Scientist: The target is the bacterial immunity protein Imm1: MRINMYVKRVFYDDFKDLSNVEKSIDFPTWEDIENVINLLDGEYVTQIIMDNGNEADFLCIGGGNDRLCNVFISKNDNEIIYTLMNSDADDSLVHKLVTGGQEGDFEDKLCVSIDMAKRVAKMYYELGEMDASFIWE

The starting antibody Fv, numbered sequentially along each chain, is: VH: QVQLQQPGAELVKPGASVKLSCKASGYTSAISPTNWVKQRPGQGLEWIGNIYVPLRVTNYNERFKSKATLTVDTSSSTAYMQLSSLTSDDSAVYYCARLETFPGERYYWGQGTLVTVSA VL: EIVMTQAAPSVPVTPGESVSISCRSSKSLDPKKPGSSLYWFLQRPGQSPQLLIYRITNRDSGVPDRFSGSGSGTAFTLRISRVEAEDVGVYYCLQKDGSLRTFGAGTKLELK

Where does it sit?

Colleague: The heavy loops cover a hydrophobic patch around F72, I81 and F106 and the stretch from T99 to G104, while the light chain reaches F15, L18 and E43. Residues labelled heavy or light are the antibody's, and the rest are the target's. All structures and binding effects here are computed, not measured.

Scientist: What happens in a round with heavy Y52R and F102L, plus light P34G and G98S?

Colleague: Predicted affinity is lower. The antibody settles differently, with heavy L102 leaving D13 for F72, N78 and I81. Heavy position 52 loses its hydrogen bond to the E103 backbone, and light position 34 lets go of F15 and E43. No single swap can be blamed.

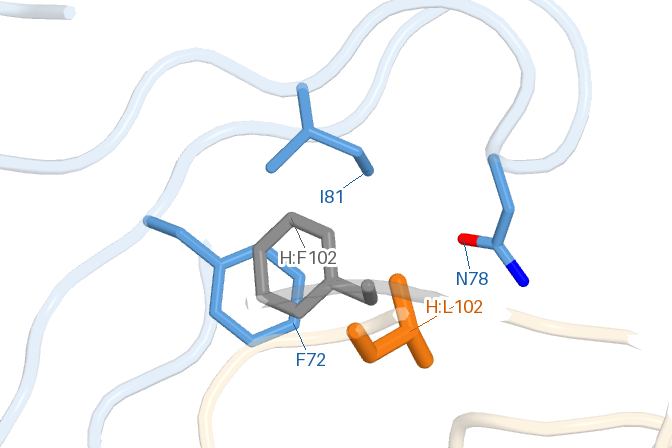
Heavy F102L near F72, N78 and I81, with the old binder overlaid on the new pose, the old side chain gray, the new orange and target residues blue. Dashes in these pictures mark polar contacts in a single prediction; the text follows the consensus of the predictions, so the two can differ.

Scientist: And heavy F102K with light P34A, G98M and S99R?

Colleague: Predicted affinity is about the same. Light A34 and M98 form backbone hydrogen bonds with E43 and E103 respectively, and light R99 makes salt bridges to E103 and D105. However, that arginine lies near the target's positive K96, and heavy position 102 loses D13, so gains and costs may cancel.

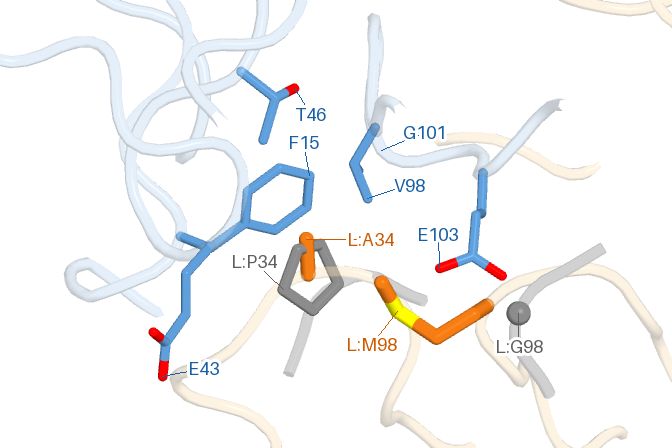
Light P34A and G98M among F15, E43, V98 and E103.

Scientist: What about heavy V57R alone?

Colleague: It is expected to reduce affinity sharply. The valine in CDR-H2 rests against G104 and F106, whereas the variant has no reliable placement. A long, charged side chain probably suits that nonpolar contact poorly.

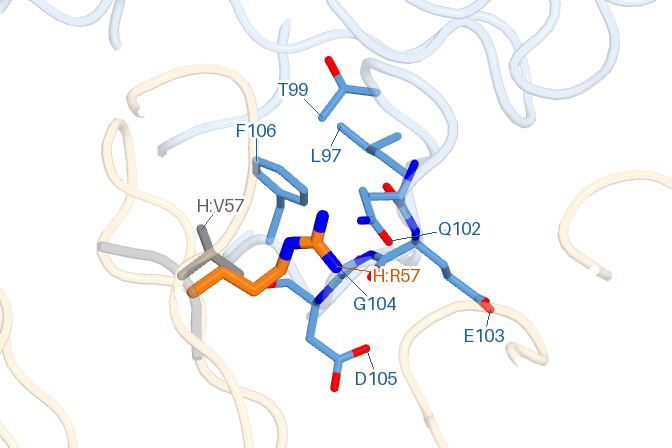
Heavy V57R overlaid on the earlier pose, beside G104, D105 and F106.

Scientist: How does heavy I31R fare?

Colleague: Predicted affinity is lower. The CDR-H1 isoleucine touches F72 and T99, and arginine trades them for I49. It finds no salt bridge, so its charge may go uncompensated in hydrophobic surroundings.

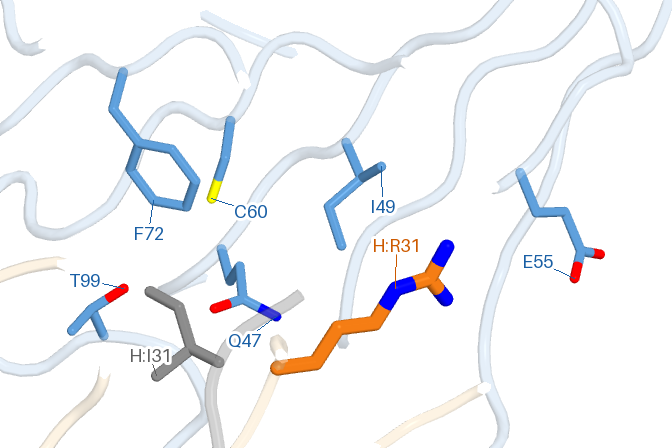
Heavy I31R with I49, F72 and T99.

Scientist: Take heavy P54S and G104R with light P34L and R101N.

Colleague: They leave predicted affinity essentially unchanged. In a shifted pose, light L34 extends its contacts to L18, V98 and G101. Meanwhile heavy S54 loses N78, light N101 lacks the arginine's hydrogen bond to Q102, and heavy R104 finds no lasting partner. The extra packing may only offset the losses.

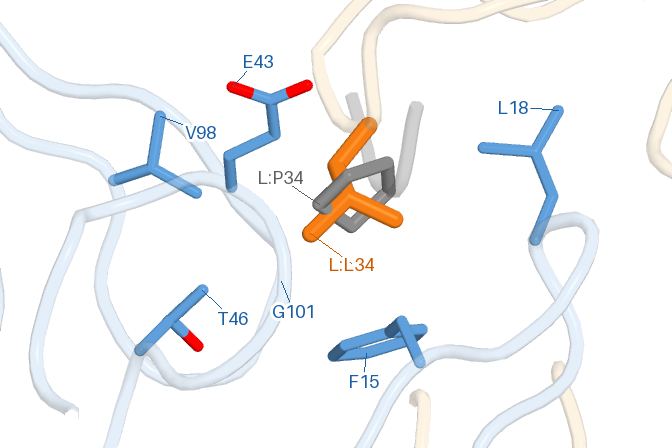
Light P34L among F15, L18, E43, V98 and G101.

Scientist: What does heavy E100S do?

Colleague: It is expected to reduce affinity. This CDR-H3 glutamate only grazes Q102, and serine makes no consistent contact. The contacts don't explain the drop.

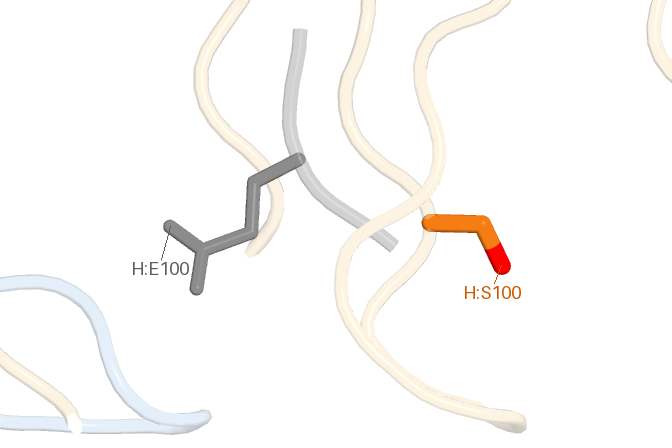
Heavy E100S, with the old binder overlaid on the new pose and no target residue near enough to draw.

Scientist: And heavy V57Y together with heavy G104A?

Colleague: Predicted affinity is lower. The tyrosine keeps G104 and F106 and hydrogen-bonds to the D105 backbone, while the alanine's backbone bonds to E22. Light R101 loses its bond to Q102, but so it does in an earlier round with no net change, leaving the cause unclear.

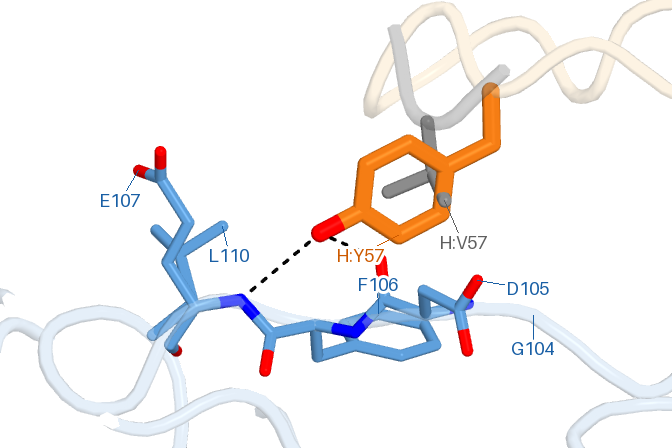
Heavy V57Y beside G104, D105 and F106.

Scientist: What about light G98V and S99V in CDR-L3?

Colleague: Little change in affinity is expected. Light V98 still only brushes E103, while light V99 lies against E103 and G104 and bonds to E103 through its backbone. The pose shifts, adding heavy chain hydrogen bonds to Q102, G104 and D105, but separating heavy L55 from F106 and light R101 from Q102. It looks like an even trade.

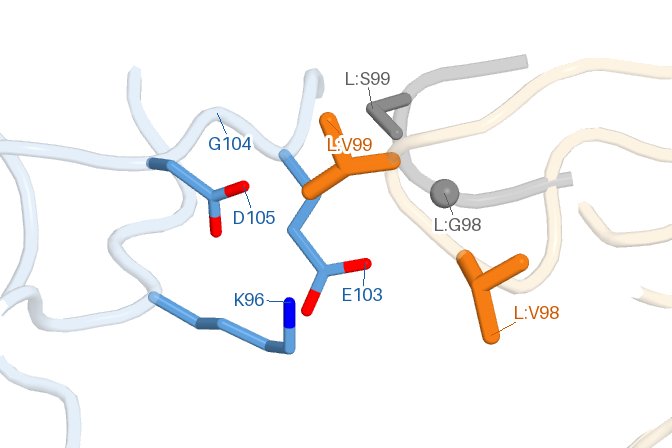
Light G98V and S99V near E103 and G104.

Scientist: How does heavy P33Y fare?

Colleague: It is expected to enhance affinity greatly, and it is carried forward in the best design so far. Proline simply rests on Q102. Tyrosine keeps that contact and hydrogen-bonds to the backbone of T99 and Q102, probably because its ring carries a hydroxyl within reach of the loop. Heavy Y52 also gains T99 and F106, although heavy L55 loses F106.

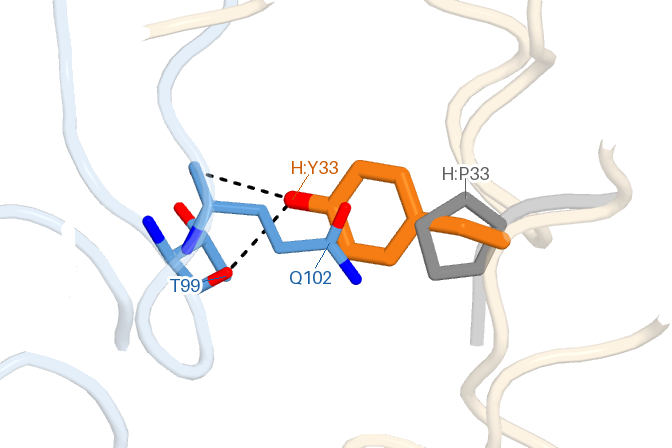
Heavy P33Y with T99 and Q102.

Scientist: On that design, what do heavy I31V and light P34A do?

Colleague: Predicted affinity is higher, so both stay. Heavy I31, by now against Q47, I49, F58, C60 and F72, becomes a smaller valine touching F58. Light A34 keeps F15 and forms a backbone hydrogen bond with E43, plausibly using the amide hydrogen that proline lacks. Heavy L55 also regains F106. The alanine appears earlier in a neutral combination, so neither swap can take sole credit.

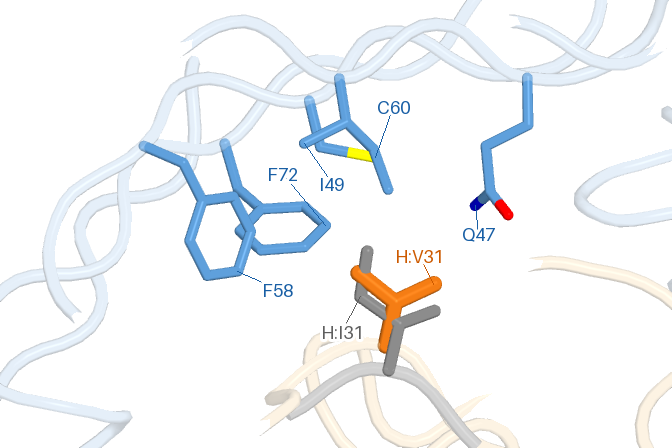
Heavy I31V among Q47, I49, F58, C60 and F72.

Scientist: Then heavy A30V, F102Y and P103L, with light G35S?

Colleague: Together they are expected to enhance affinity, and all join the best design so far. Heavy V30 adds I81 to its contacts with F58 and N78. Heavy Y102 keeps F11 and I49, moves away from D13 and E22 toward E55 and F58, and hydrogen-bonds to D51. Heavy L103 exchanges I49 for F11 and E55, and light S35 meets V98. Fuller hydrophobic coverage with a polar anchor may explain the shared gain.

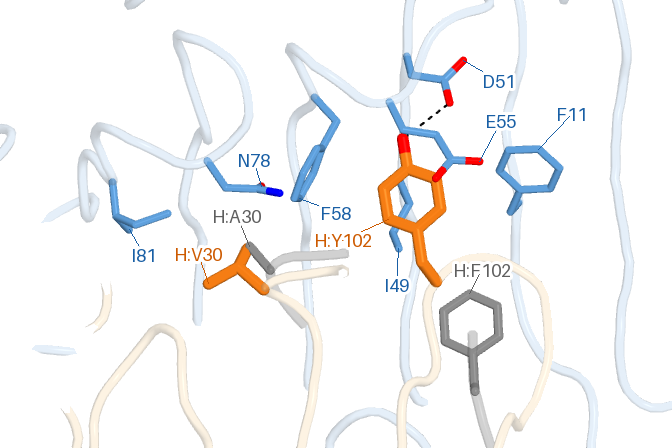
Heavy F102Y and A30V near F11, I49, D51, F58 and I81, with the old binder overlaid on the new pose.

Scientist: What about heavy Y27N, L55R and L99S, with light R55I?

Colleague: Predicted affinity is much lower. Heavy N27 gives up the tyrosine's packing and hydrogen bond with E55, and heavy S99 loses Q102. Heavy R55 bonds to N70 but brings charge against F72 and F106, from which heavy Y52 also loses F106. Light I55 keeps F15 and V21 and adds L18. Lost packing and misplaced charge are plausible causes, though the swaps cannot be separated.

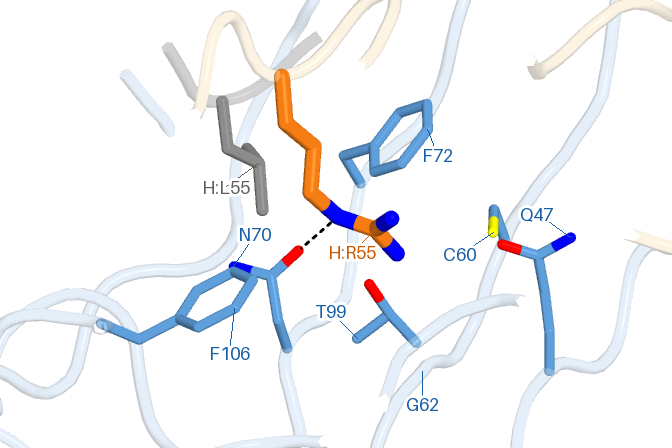
Heavy L55R among N70, F72, T99 and F106.

Scientist: And light S35P?

Colleague: Predicted affinity holds about level, so serine stays. Either residue sits against V98, suggesting that the hydroxyl is dispensable. Heavy V57 loses G104 without evident cost.

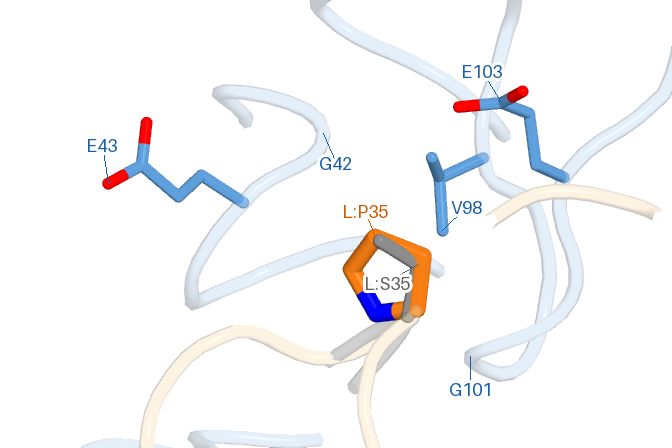
Light S35P near E43, V98 and G101.

Scientist: What happens with heavy Y102L and light A34V?

Colleague: The pair is expected to reduce affinity substantially. Leucine abandons the tyrosine's hydrophobic partners and its bond to D51, touching Y12 and E22 instead. Light V34 keeps F15 and adds G101 but loses the E43 backbone bond. Heavy Y33 also loses its bonds to T99 and Q102, gaining one to G104, so the disruption seems to spread beyond the swapped positions.

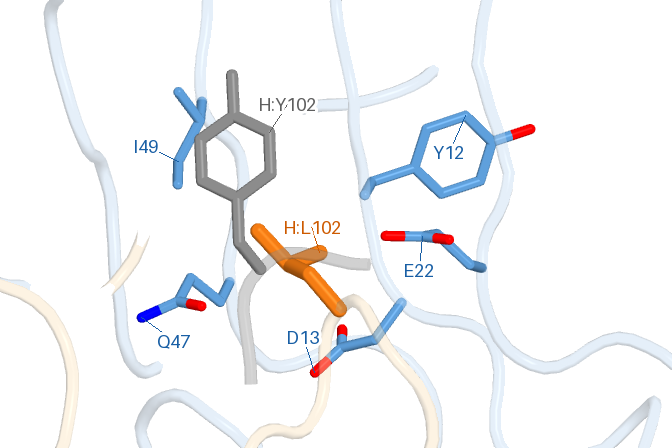
Heavy Y102L near Y12, E22 and I49, with the old binder overlaid on the new pose.

Scientist: Which design comes out best overall?

Colleague: The one with heavy A30V, I31V, P33Y, F102Y and P103L, plus light P34A and G35S. Its predicted affinity is far higher than at the start, and its interface is modelled with confidence. Its sequence is: VH: QVQLQQPGAELVKPGASVKLSCKASGYTSVVSYTNWVKQRPGQGLEWIGNIYVPLRVTNYNERFKSKATLTVDTSSSTAYMQLSSLTSDDSAVYYCARLETYLGERYYWGQGTLVTVSA VL: EIVMTQAAPSVPVTPGESVSISCRSSKSLDPKKASSSLYWFLQRPGQSPQLLIYRITNRDSGVPDRFSGSGSGTAFTLRISRVEAEDVGVYYCLQKDGSLRTFGAGTKLELK

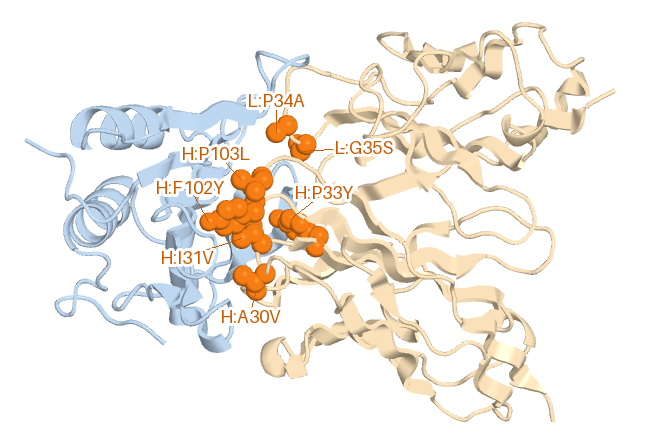
The whole final complex, with the target pale blue, the binder pale orange and the changed side chains as orange spheres.

Scientist: So what does this target want from a binder?

Colleague: The predictions most clearly favor tyrosine at heavy 33, bonding to the backbone of T99 and Q102. They also favor nonpolar side chains on the hydrophobic face: valines at heavy 30 and 31 around F58, heavy L55 and V57 against F106, and heavy L103 on F11. Tyrosine at heavy 102, bridging that face and D51, and alanine at light 34, bonding to E43, are supported only in combinations. The same holds for keeping heavy Y27, Y52 and L99.

The predictions argue against arginine at heavy 31 or 57, against serine at heavy 100, and less certainly against arginine at heavy 52 or 55 and leucine at heavy 102. Light 35, 98 and 99 appear more tolerant, and extra contacts alone do not ensure higher predicted affinity.